# Designing a minibinder against an NTF2 family protein

The target, a nuclear transport factor 2 family protein from Catalimonadaceae, posed a problem of mixed chemistry. Its site combined aromatic and aliphatic side chains, which favor burial, with charged groups that are costly to remove from water without a partner.

Target sequence: MKHIQYLFVLPFLLLMACGPSEEEKFEQQVRSRAIEYFSTYQKREDWNKFLSFYHPKVTFTDAALKTRTRGLEDFKEFYNWPDSNFQKISPAQKHLELQDIITQDSLVVARGHFNPFYWHGEKQEWTGGFTIWLYFDKDLKIRHQVDYIQYPASVILSARR

Starting minibinder, 85 residues: MKKKSKLEKILIHQIAWNVAQDIFLDFVEDEDDDGISPESLDKLYDEFYEVMDKVVEKFENSDDDDEDELAEAIEDALQKVLKRR

In silico complex, binder last:
């Protein structure tokens, strides 16, 4: 019987069996959920589906406007996109285009830009882009979000009063 | 020397972006409205981002990870843009 040989082999097998595959599976689920979120966002048609991605206690920050919301009801008032003052240039146009999605554990950072749209009947052609940070919980709900949107100067000035 | 991750680069860019916005808004609050058209403000804002991006690129490619030093470099570069007006 070679007791020493069994001892060296057994620890290595246990380490391999505890590999990071469960973390990789969850990260893939987070990425897939984020892709579905942005697919919903770019159509901008189903407000209830859009809101269903969020945890009821979601916290949100718009960095450019220095605005924070706590809970889904505050978020809805800020993100109030069913507002009739917004119109896509055409019904088939995507509202946004994604350039990158980066996933690390439960964090998603998406980079892209908004396509032109009408706001209060005036065409908006924003030259800047966005970076949106989504922090998912274990149930694949957005628990925290930070938007870094390069608004035109006029939009930022209006938000300051 | 460690290579900065994509996430670190995006965070650096967002910090610089916030500094640039604060400087731009302070300038607009201090200026006489009669001297600046909306089109000129938009062009200045675009120039701010172009200058900011050059500073950020230099910072991303260096060993420096000091956020205060980044903010100072952005402010110095953008104040030069304002002085040319």

All structures and changes in binding described here came from prediction, not measurement. Each step mutated the binder and was compared with the reference, the best design up to that point.

Step 1. Ile10 to Phe with Asn18 to Phe was predicted to be deleterious. In the binder's first helix, Ile10 had rested on target Val109, while Asn18 had grazed target Tyr148. The mutant could not be placed reliably. The rings may have crowded the interface, but neither could be blamed individually.

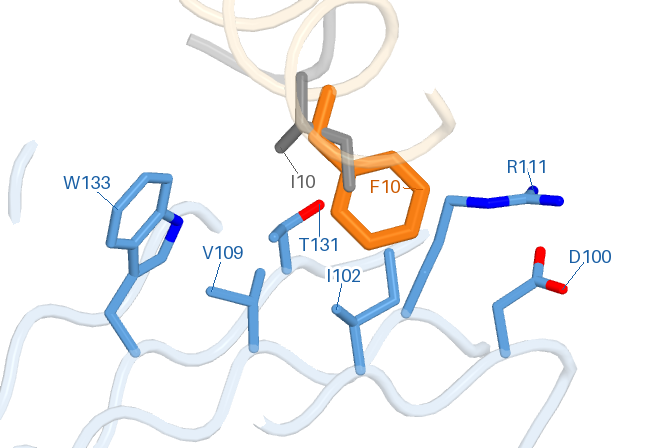
Ile10 to Phe near Val109, Arg111 and Trp133, with the old side chain gray, the new one orange and target residues blue. These views use one predicted model apiece and draw its polar contacts as dashes; some don't hold up in repeat predictions, and the text doesn't count them.

Step 2. Tyr49 to Phe, in the second helix, was predicted to be beneficial and gave a new reference. Both rings lay against target Gln150, so the hydroxyl appeared dispensable and may have been costly to bury. Binder Tyr45 also gained target Ile156, although binder Trp17 and Gln21 lost some packing.

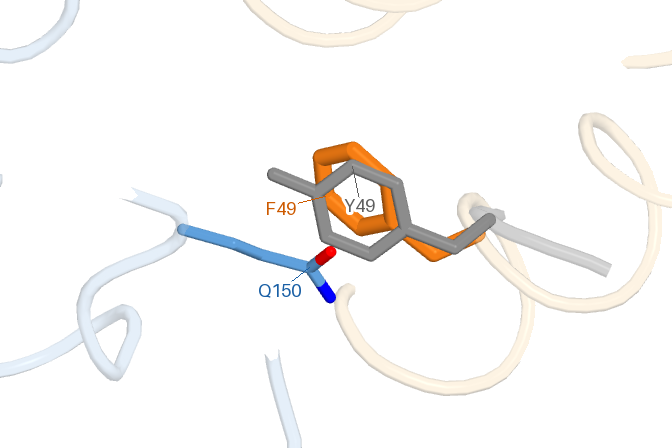
Tyr49 to Phe beside target Gln150.

Step 3. Gln14 to Ser was predicted to be deleterious. Glutamine had reached from the first helix to target Tyr148. With the shorter serine in this background, no dependable binding arrangement emerged, leaving the cause unclear.

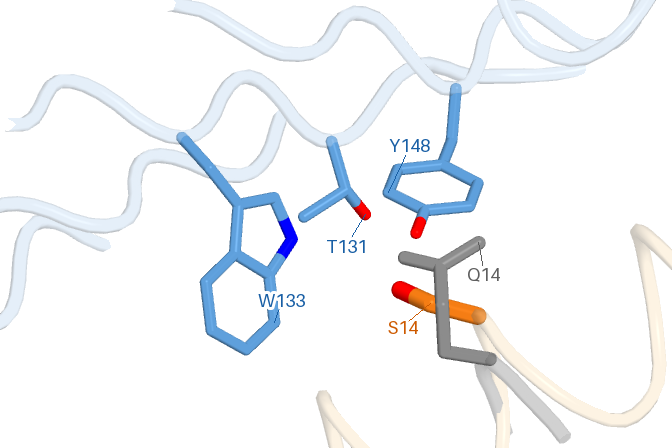
Gln14 to Ser near target Thr131, Trp133 and Tyr148.

Step 4. For Phe49 to Ser, the prediction was deleterious. The ring that had covered target Gln150 was gone, and the binder's placement became uncertain. A small polar side chain probably could not replace that broad surface.

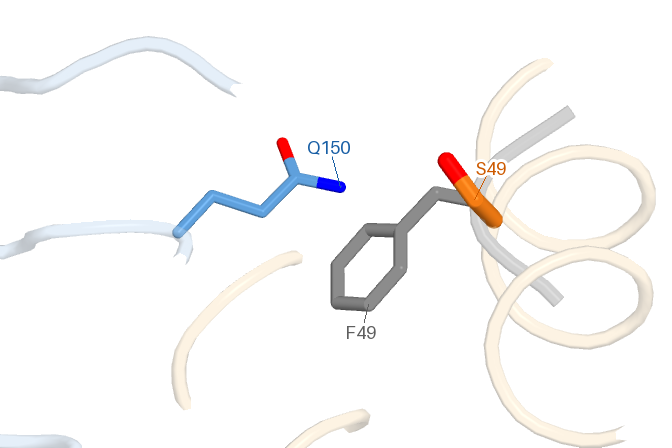
Phe49 to Ser beside target Gln150.

Step 5. Tyr45 to Lys, in the second helix, was predicted to be neutral and was not kept. Tyrosine had contacted target Pro152, Ala153 and Ile156, whereas lysine lay against target Tyr151. Binder Phe24 lost target Ala153, but new packing by binder Ile10, Gln14 and Gln21 may have compensated.

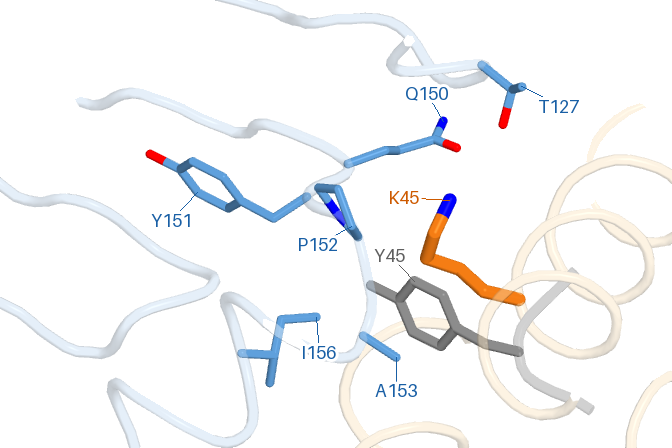
Tyr45 to Lys near target Tyr151, Pro152, Ala153 and Ile156.

Step 6. Asp22 to Trp was predicted to be deleterious. The aspartate, in the first helix, had formed a salt bridge with target Lys66, and tryptophan found no lasting partner. Losing that charge pair probably outweighed binder Ile10's new contact with target Ile102.

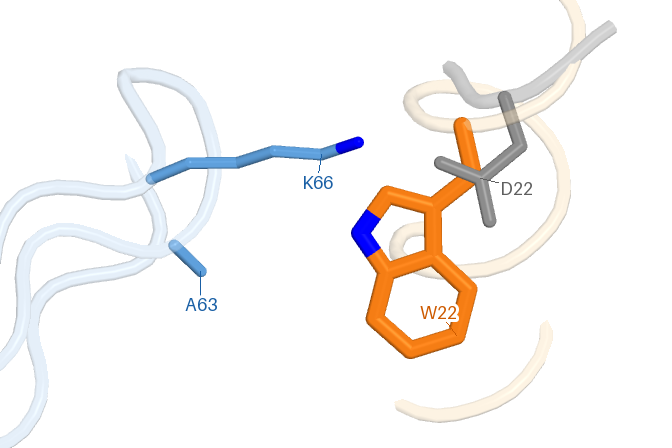
Asp22 to Trp near target Ala63 and Lys66.

Step 7. Together, Gln21 to Val and Glu29 to Asp were predicted to be beneficial, and both were carried forward. Gln21 had only brushed target Ala64 and Ile156, and valine made no persistent contact here. Glu29 had scarcely reached target Arg160, but the shorter aspartate formed a salt bridge with it. That bridge offered a plausible explanation, though this step did not separate the mutations.

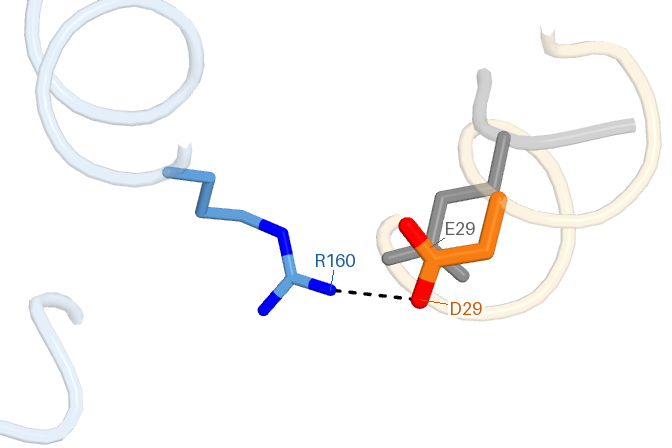
Glu29 to Asp beside target Arg160.

Step 8. Ile10 to Ala was predicted to be beneficial and joined the reference. Isoleucine had leaned on target Val109 and Arg111, whereas alanine met target Trp133. Binder Leu7 gained target Gln104, and binder Gln14 gained Trp133, suggesting that less bulk let the helix settle differently. Binder Asp42 gained a hydrogen bond to the backbone of target Ala153, while binder Tyr45 lost one to that of Tyr151.

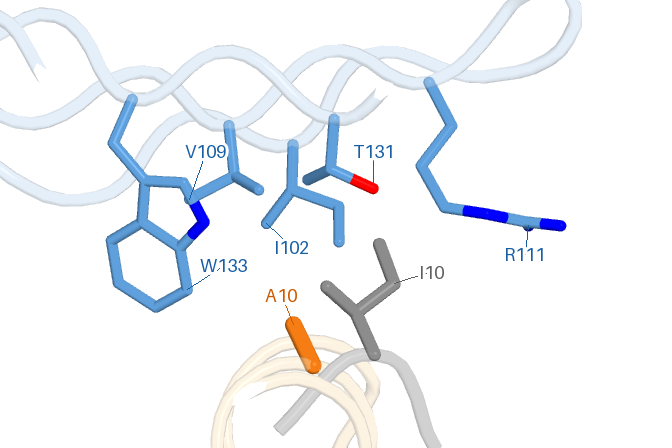
Ile10 to Ala among target Val109, Arg111 and Trp133.

Step 9. Asp29 to Glu with Asp42 to Glu was predicted to be deleterious. Position 29 lost its salt bridge to target Arg160. In the second helix, Glu42 kept the hydrogen bond to target Ala153 and added packing there, and binder Tyr45 regained its backbone bond. The lost bridge was therefore the likelier cause, implying that length mattered as well as charge.

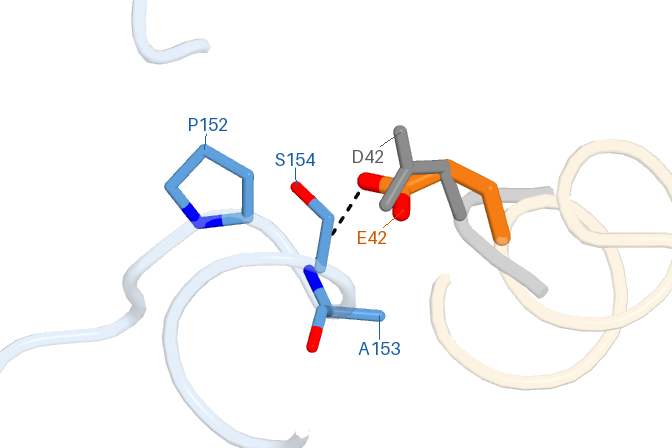
Asp42 to Glu near target Pro152, Ala153 and Ser154.

Step 10. The prediction for Phe49 to Leu was strongly deleterious. Leucine failed to hold the contact with target Gln150, and binder Asp42 lost its backbone hydrogen bond. New contacts by binder Trp17, Leu25 and Tyr45 did not compensate. Hydrophobicity alone seemed insufficient, perhaps because a flat ring better suited the glutamine.

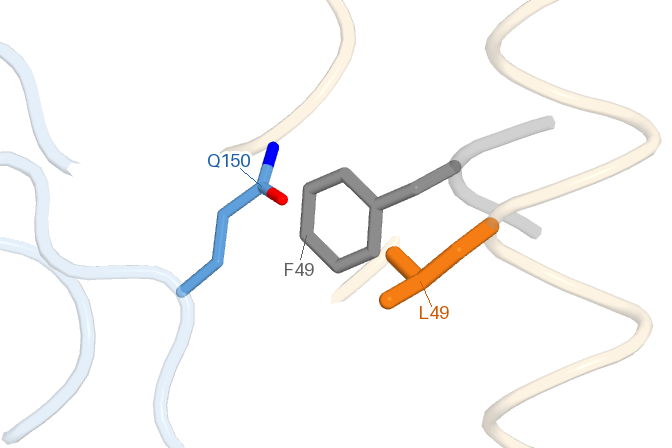
Phe49 to Leu beside target Gln150.

Step 11. Gln14 to Ser, tried on the current reference, was predicted to be beneficial and was kept. Glutamine had packed against target Thr131, Trp133 and Tyr148; serine retained Tyr148 and hydrogen-bonded to Trp133. Binder Leu7 gained target Ile102 and Val109, and binder Trp17 bonded to the backbone of target Ile149, though Trp17 and Asp42 lost other contacts. The reversal from step 3 showed a dependence on background. Ala10, one turn away, may have let serine approach more closely, but positions 21 and 29 had also changed.

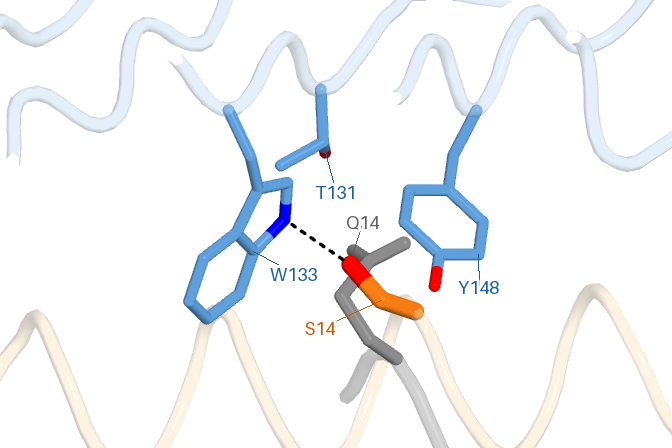
Gln14 to Ser near target Thr131, Trp133 and Tyr148.

Step 12. Asp22 to Tyr combined with Tyr45 to Ile was predicted to be strongly deleterious. Tyr22 lay against target Lys66 without a salt bridge, and binder Asn18 lost its hydrogen bond to that lysine. Ile45 retained only target Ala153, giving up Pro152, Ile156 and the bond to the Tyr151 backbone. New hydrogen bonds from binder His13 and Asp42 did not rescue the design, and either mutation could have contributed.

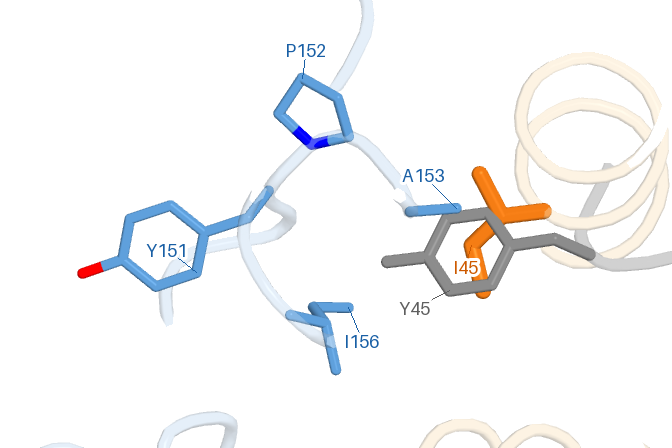
Tyr45 to Ile near target Tyr151, Pro152, Ala153 and Ile156.

Step 13. Leu41 to Tyr, in the second helix, was predicted to be deleterious. Leucine had just touched target Leu157, and tyrosine packed against it more fully, so the contacts did not explain the result.

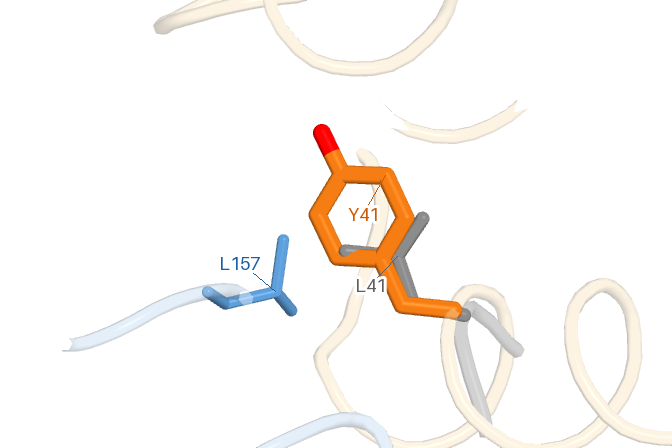
Leu41 to Tyr beside target Leu157.

Step 14. Leu11 to Lys was predicted to be neutral, leaving the reference unchanged. Leucine had rested on target Trp133, which lysine only skimmed, and binder Ser14 lost its hydrogen bond there. Binder Leu7 traded target Ile102 and Val109 for Leu107. New packing by binder Ala10 and Trp17 may have offset the losses.

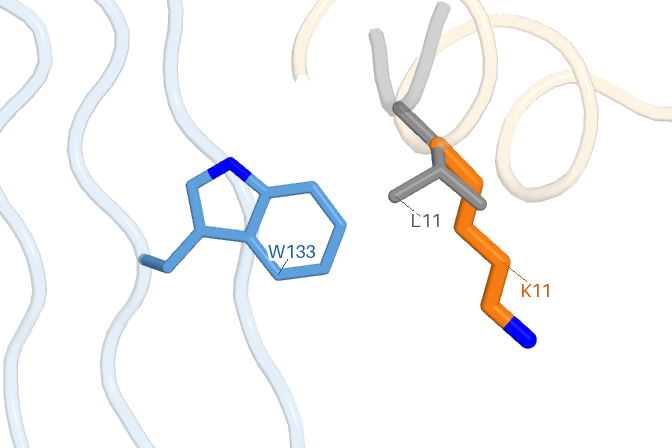
Leu11 to Lys beside target Trp133.

Step 15. A beneficial effect was predicted for Trp17 to Leu, which became the reference. Leucine kept target Tyr148, Ile149 and Gln150 but gave up Ala64, Ile156 and the hydrogen bond to the Ile149 backbone. Binder His13 gained a hydrogen bond to target Arg111. The smaller side chain may have let the first helix sit more comfortably.

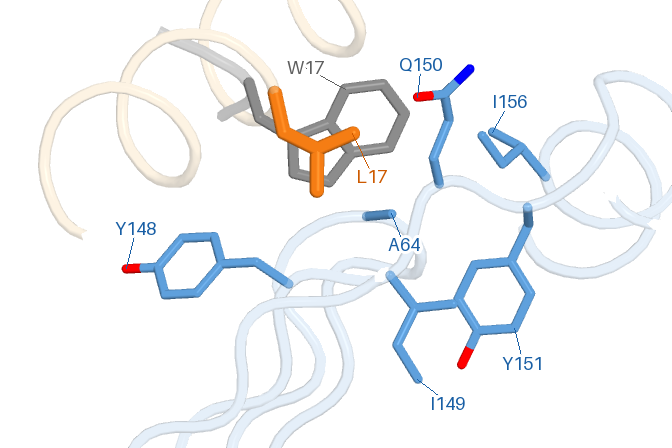
Trp17 to Leu among target Ala64, Tyr148, Ile149, Gln150 and Ile156.

Step 16. Asn18 to Trp was predicted to be neutral and was not adopted. A hydrogen bond to target Lys66 gave way to packing on target Ala63 and Tyr148, apparently an even trade. Position 18 could thus accommodate a ring in this background.

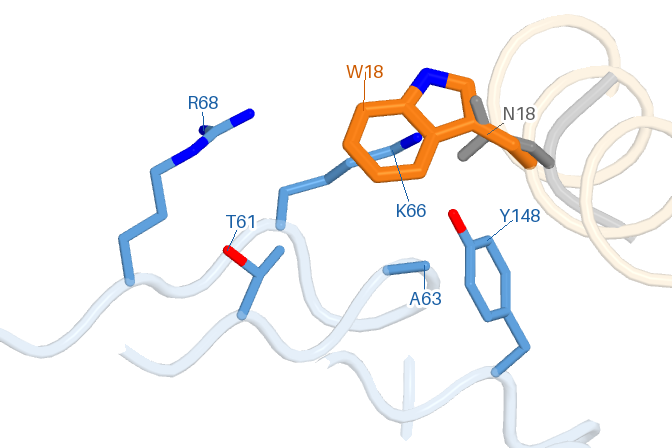
Asn18 to Trp near target Ala63, Lys66 and Tyr148.

Step 17. Val21 to Tyr was predicted to be deleterious. Valine by then sat against target Ala64 and Ile156. Tyrosine kept both, added target Gln150 and hydrogen-bonded to the Tyr151 backbone, but binder Phe24 lost target Leu157. The larger ring may have disturbed neighboring packing.

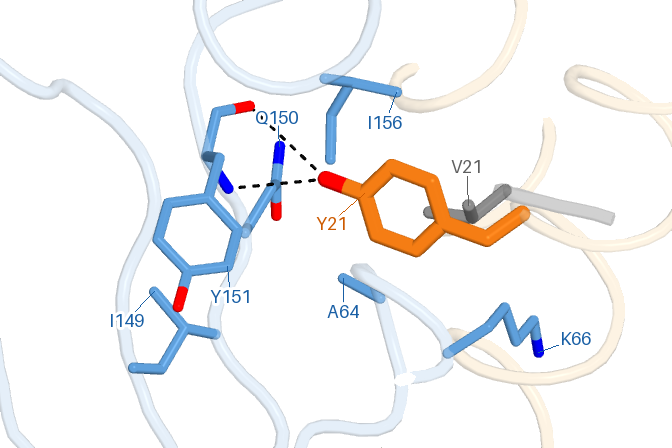
Val21 to Tyr among target Ala64, Gln150, Tyr151 and Ile156.

The best design came from step 15 and carried Ala10, Ser14, Leu17, Val21, Asp29 and Phe49. It was predicted to be a large improvement on the start, with a confidently modelled interface.

Final sequence: MKKKSKLEKALIHSIALNVAVDIFLDFVDDEDDDGISPESLDKLYDEFFEVMDKVVEKFENSDDDDEDELAEAIEDALQKVLKRR

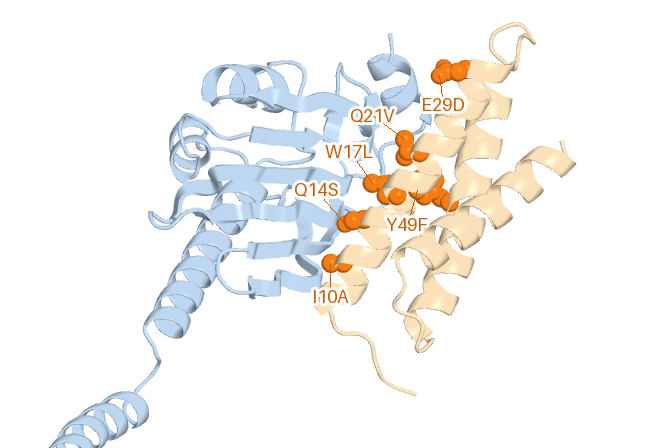
The final complex, with the target pale blue, the binder pale orange and side chains that differ from the start as orange spheres.

The predictions favored compact side chains along the binder's first helix: Ala10 near target Arg111, Ser14 (in the later background) bonding to target Trp133, Leu17 on target Tyr148 to Gln150, and Val21 against target Ala64 and Ile156. They also favored aspartates at binder positions 22 and 29, paired with target Lys66 and Arg160, and phenylalanine at 49 over target Gln150.

Binder Leu7 covered target Ile102, Val109 and Trp133, while binder Phe24, Leu25, Val28, Leu41 and Tyr45 covered the helix bearing target Ala153, Ile156 and Leu157. Binder positions 11 and 45 tolerated lysine, and 18 tolerated tryptophan. The predictions argued against serine or leucine at 49, tyrosine at 21 or 41, and giving up either aspartate's salt bridge. Added bulk often fared poorly even when it added contacts.